The starting design is an 82-residue helical minibinder that lies against an AhpD family alkylhydroperoxidase from Chitinophaga, mainly through its second and third helices. All structures and binding effects described here are computed, and none has been measured at the bench.

Starting design: DLEEEFAELLEKFDDEEKDYVGMSMQNQLYREFKDPKDIEIINAIASALFYGDDVDEFVEIFKEHGYDDDILEEVIDILRSR

Target: MEPRITFKETRKGYLDGLMKLAQHIATGTISNTLQELIKIRASFINSCAPCIDMHIKDAMQNGETIQRITGLNAWEEAPYYTPAERAVLALTDSLTKHCKASDETYANLQEHFTKEEIADITLLIGVINTFNRINAVFRPTPGLYEPAKNKFEQAV

Predicted structure:
Amino acid sequence: MEPRITFKETRKGYLDGLMKLAQHIATGTISNTLQELIKIRASFINSCAPCIDMHIKDAMQNGETIQRITGLNAWEEAPYYTPAERAVLALTDSLTKHCKASDETYANLQEHFTKEEIADITLLIGVINTFNRINAVFRPTPGLYEPAKNKFEQAV
Amino acid sequence: DLEEEFAELLEKFDDEEKDYVGMSMQNQLYREFKDPKDIEIINAIASALFYGDDVDEFVEIFKEHGYDDDILEEVIDILRSR
């Protein structure tokens, strides 16, 4: 299957705004583990095959387990997530499915995160949803993403 | 020369592969390089991959940043691993 559109076929600078948003999040305090949970969960909800493949590969390289990844499809019942992670998954679901955040959802986030962190989590959910939508149209071939080897990998 | 090696490796990738390499750079290198100067370099390299800039534009990016080779080495390692 060939992609419909590659980034070379867009107006130059197409991703510049999204790259700045990703940079802002990456330099913040939200852990890589939590970011990957958000990205995977949103990508599951939106059925984004290339996004699912990419972010699962990144998450596993960062030490994530298959049980926590696959459990995201039933995260409310699965026992693998901390209260902080559950608060974020609830926001991810609510924003992705309905573009809403109840007072209860927000209150649960405040138990674990500062306002600055809640803002960054909210922004990341927007960013991954935007990439999910772009890929729904551009249709890059799923499975071609390869994360780089970590240079701190040890031969043990 | 790392710059020459980078240019040669890029010639083996088509447009879709370059898109994925650019995404890999953002996703992986942002974890390791948090200094704003380093992030600017990563973004410039990823942008060049996304829009198919020629070898001369890559050379200009490296000259303008005047930076150590650590980031370029990581980029080359990404390219070699494919």

Helix 2 runs past target F7, M54, F131 and the loop around T141, while helix 3 meets the target from K8 to Q23. Below, residues belong to the binder unless marked as the target's.

The first design combines D15H and K34H. D15 rests against target T6 and forms a salt bridge with target K8, while K34 hydrogen-bonds to the backbone of target A26. This design is predicted to bind far more weakly, and it cannot be placed reliably on the target. Losing the salt bridge is a plausible cause, though either mutation could be responsible.

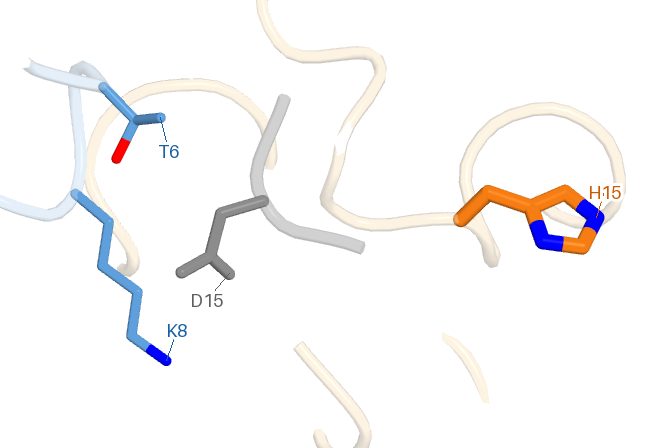
D15H is overlaid on the earlier pose near target T6 and K8, with the old side chain gray, the new one orange and target residues blue. Throughout, dashed lines are the polar contacts of just the one model drawn; the text goes by what most predictions agree on, which may be fewer bonds.

Y51R replaces a tyrosine that lies against target K12 and G13 and hydrogen-bonds to the backbone of target Y14 and L15. The mutation is expected to reduce affinity sharply. No dependable binding arrangement emerges, perhaps because arginine lacks the ring's shape and brings positive charge near the target's lysine.

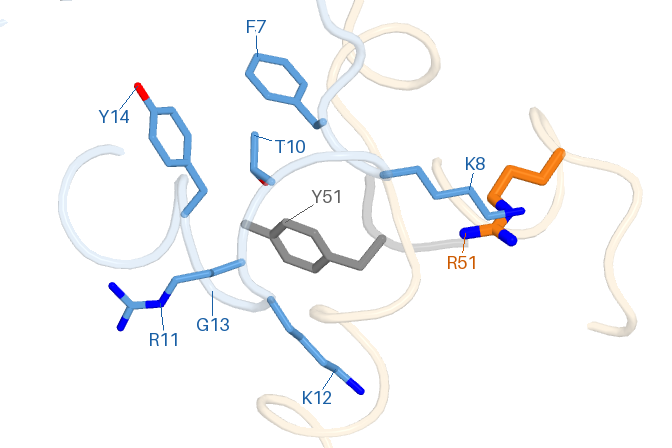
Y51R is overlaid near target K12, G13 and Y14.

I39M and N43D alter helix 3, where I39 touches target Q23, and N43 hydrogen-bonds to that glutamine and contacts target M19. Together they are predicted to improve binding, and this becomes the working design. D43 keeps the old contacts, while M39 reaches target T27 and hydrogen-bonds through its backbone to target Q23. Methionine's longer reach may help, although the two effects cannot be separated.

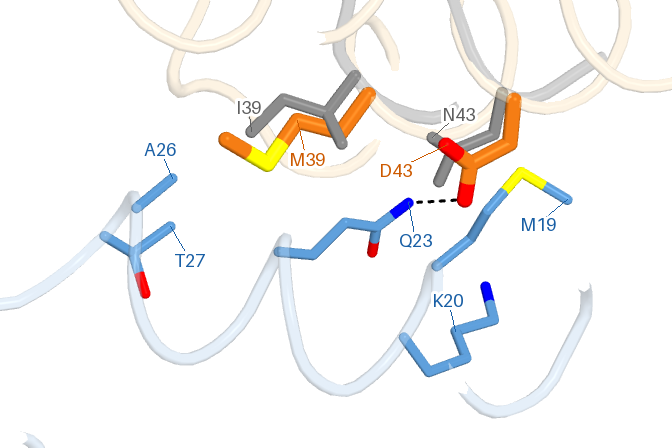
I39M and N43D appear with target M19, Q23 and T27.

E40V and S47A change two peripheral residues: E40 grazes target Q23, and S47 grazes target D16 and M19. The pair is predicted to impair binding severely. The design has no trustworthy placement, and such faint original contacts do not explain the loss.

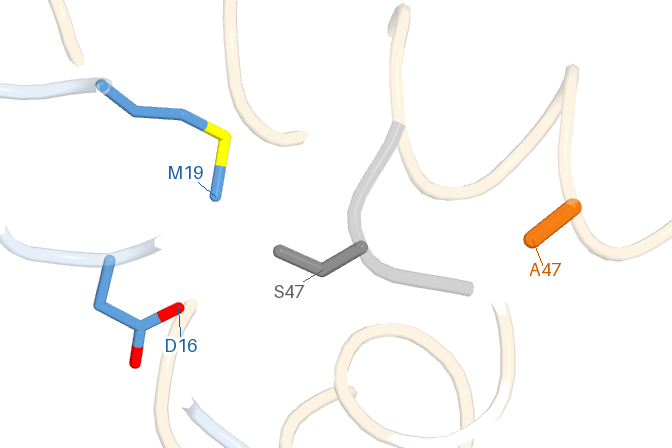
S47A is overlaid near target D16 and M19.

The next design pairs M39L, beside target Q23 and T27, with Y51V, at the target's K12 loop. It is predicted to bind much more weakly. L39 no longer reaches target T27, V51 only brushes target K8, and D53 loses its salt bridge to target K12. Valine is probably too short to replace tyrosine, and it has no hydroxyl to offer the target's backbone.

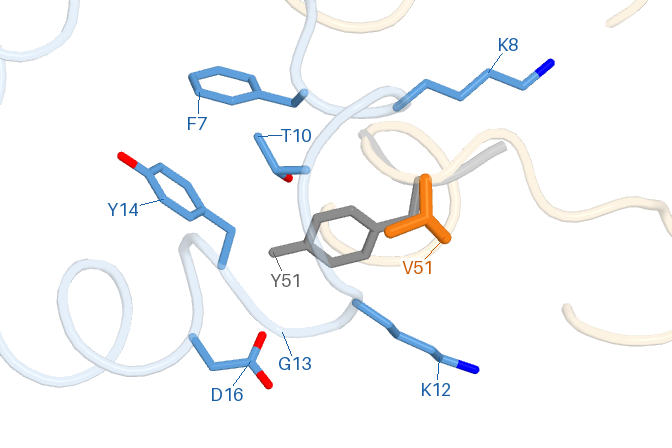
Y51V is shown with target K8, K12, G13 and Y14.

D19F and S24E both fall in helix 2. D19 touches target F7 and hydrogen-bonds to its backbone, while S24 touches target Y145 and bonds to the backbone of target E146 and A148. The combination is expected to reduce affinity greatly. F19 still touches target F7 but loses the hydrogen bond, and E24 loses the one to target A148. New bonds elsewhere apparently fail to compensate.

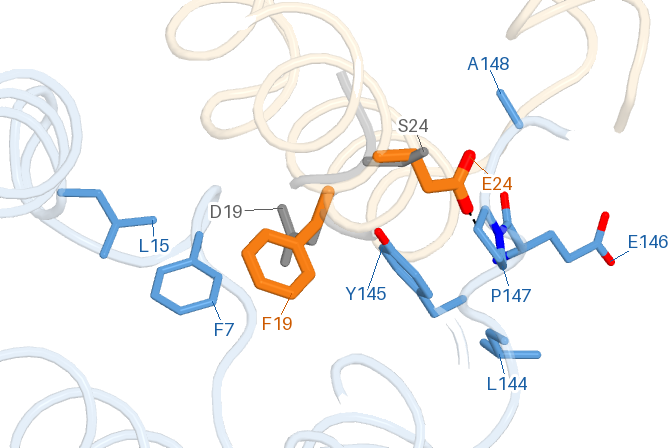
D19F and S24E appear with target F7, Y145, E146 and A148.

D19N, at the same contact with target F7, comes with R82T, which shortens a residue lying against target E146. This design is predicted to bind more weakly. N19 keeps the hydrogen bond, but T82 makes no lasting contact, and D15 and Y20 lose some packing. Either the missing charge at 19 or the shorter reach at 82 could matter.

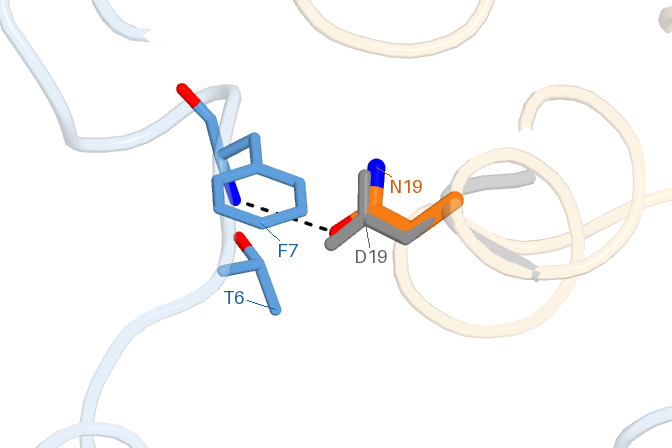
D19N sits beside target T6 and F7.

D19P changes that aspartate again, together with Q28N, where glutamine touches target A148. The mutations are predicted to impair binding substantially. N28 retains its contact, but P19 cannot hydrogen-bond to target F7, and nearby D15 and E16 lose packing. Proline may distort this part of the helix.

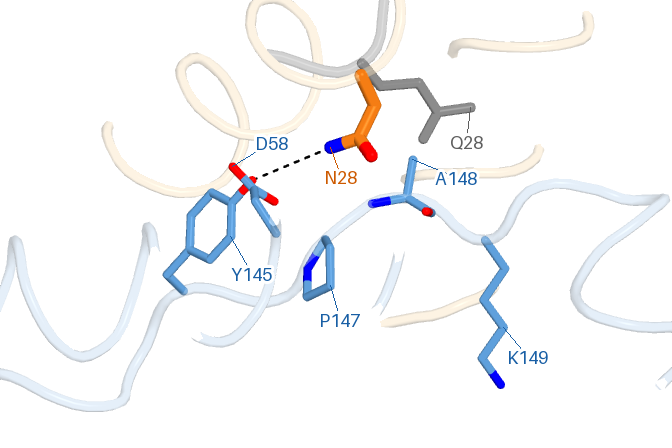
Q28N is shown with target D58, P147 and A148.

D53E lengthens the acid paired with target K12, and S81K replaces a serine that skims target E146. The design is predicted to bind far more weakly. The salt bridge survives, K81 finds no steady partner, and D43 and R82 lose packing against target M19 and E146, respectively. These modest changes leave the size of the loss unexplained.

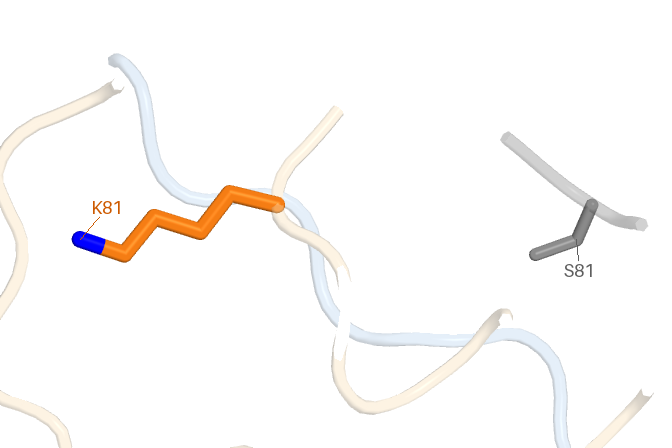
S81K is shown with no target residue close enough to draw.

Y51H puts a different ring where tyrosine meets target K12 through L15. It is expected to reduce affinity steeply, and no reliable complex is found. Aromatic character alone seems insufficient, so tyrosine's length and hydroxyl probably matter too.

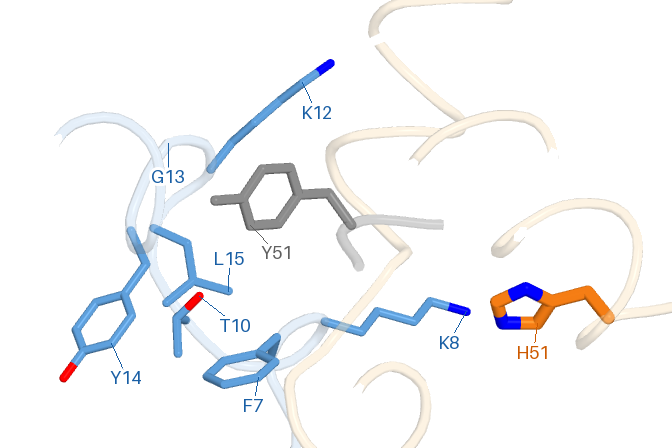
Y51H is overlaid near target K12, G13, Y14 and L15.

Q26M replaces a glutamine resting on target M19. The result is predicted to bind more tightly and becomes the working design. M26 keeps that contact and adds target F131, while Y30 and R31 gain hydrogen bonds to target Q23 and N32, respectively. Although some packing is lost elsewhere, a flexible nonpolar side chain likely suits this greasy patch better than an amide does.

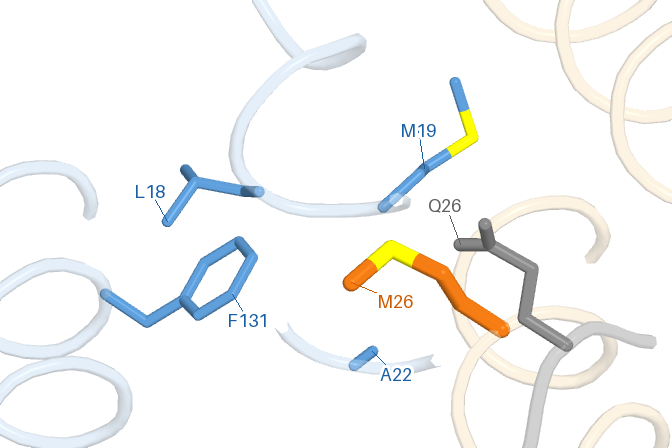
Q26M appears with target L18, M19, A22 and F131.

D15P removes the acid paired with target K8, and E74D shortens one that lightly contacts target A148 through K151. Together they are predicted to impair binding heavily. The bound arrangement is uncertain, but a lost salt bridge and a proline in helix 2 are both reasonable suspects.

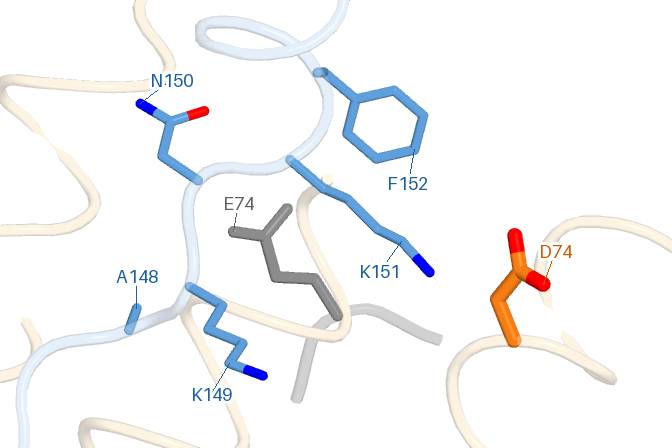
E74D is overlaid near target A148 through F152.

F50M changes a ring that nestles against target F7 and L15, in a residue whose backbone hydrogen-bonds to that of target K8. Predicted binding is essentially unchanged, and the working design keeps F50. M50 preserves all these contacts, suggesting that hydrophobic bulk is enough here.

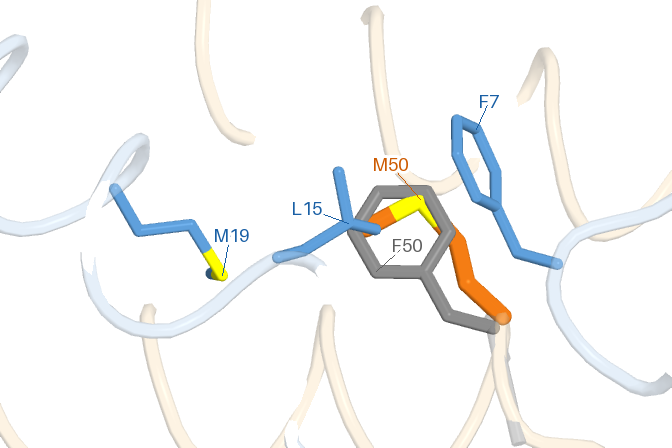
F50M is shown with target F7, L15 and M19.

S24F and D70F introduce two rings. S24 touches target Y145 and hydrogen-bonds to the adjoining backbone, whereas D70 has no stable target contact. Affinity is expected to stay about the same, and neither mutation is kept. F24 lies against target Y145, P147 and A148, perhaps offsetting lost hydrogen bonds with packing, while F70 remains unengaged.

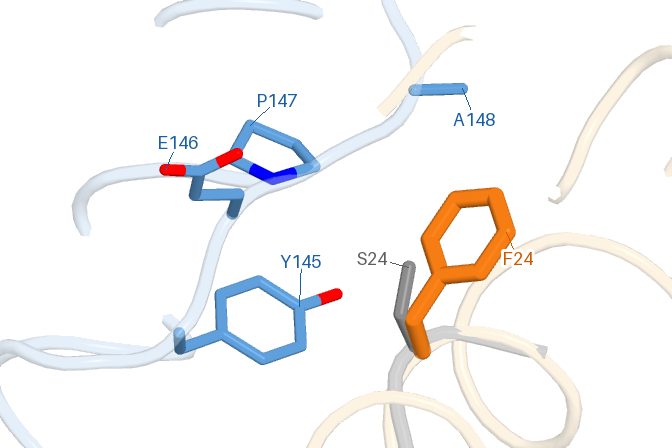
S24F appears beside target Y145 through A148.

E16D shortens a glutamate that hydrogen-bonds to target T141 and contacts target P3, P140 and L144. The design is predicted to bind about equally well, so E16 stays. D16 packs only against target P3 but retains its hydrogen bonds, which may be what counts most at this position.

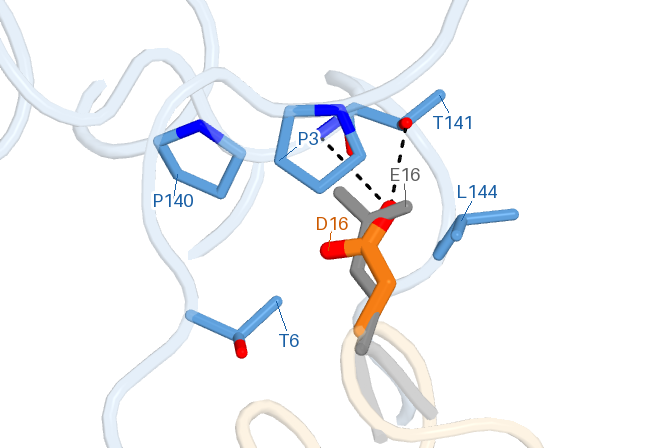
E16D is shown with target P3, P140, T141 and L144.

A46L enlarges an alanine that just reaches target M19, while R80K changes a residue without a steady target partner. The pair is expected to enhance affinity, and both enter the working design. L46 now packs against target M19, K80 stays unengaged, and R82 gains a salt bridge and a hydrogen bond with target E146. Better filling beside the methionine and the new R82 contacts could each contribute.

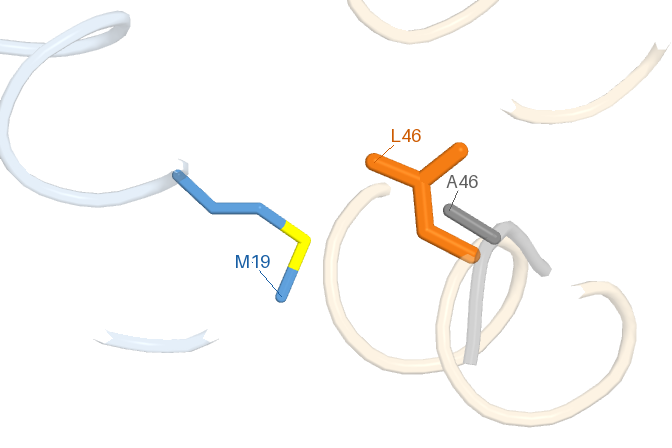
A46L sits beside target M19.

D15P, at the salt bridge to target K8, now comes with S47H, where serine grazes target K12. This design is predicted to bind much more weakly and is set aside. P15 touches only target T6, and H47 gains a hydrogen bond to target D16 as Y51 loses its own. As in the other designs that replace D15, losing the salt bridge is a likely cost, though it is never tested alone.

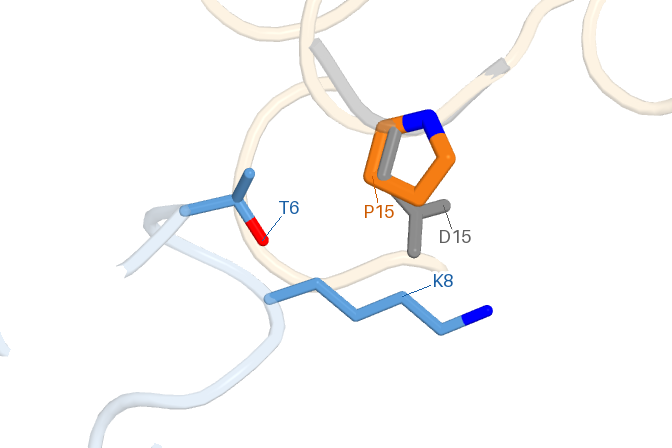
D15P appears with target T6 and K8.

The best design overall carries Q26M, I39M, N43D, A46L and R80K. It is predicted to bind far more tightly than the starting design, with a confidently modelled interface.

Final design: DLEEEFAELLEKFDDEEKDYVGMSMMNQLYREFKDPKDMEIIDAILSALFYGDDVDEFVEIFKEHGYDDDILEEVIDILKSR

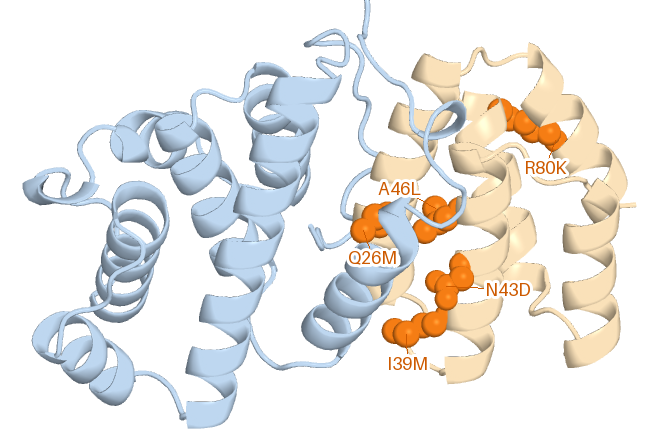
The whole complex shows the target in pale blue and the binder in pale orange, with mutated side chains as orange spheres.

The predictions favor a binder that places nonpolar side chains around target M19 and F131 while keeping its polar anchors. Methionine at 26 has the clearest support, whereas L46, and M39 and D43 near target Q23, improve predicted binding only as parts of paired changes. Position 51 favors tyrosine against the target's K12 loop. Aspartates at 15 and 19 appear worth keeping for target K8 and the backbone of target F7, though that evidence also comes from pairs. Y20, M23 and N27 hold interface positions whose alternatives are untested.

There is more freedom at 50, which accepts phenylalanine or methionine, at 16, which accepts either acid, and apparently at 24. The predictions argue against replacing Y51, putting proline at 15 or 19, or assuming that a residue with little target contact is safe to change.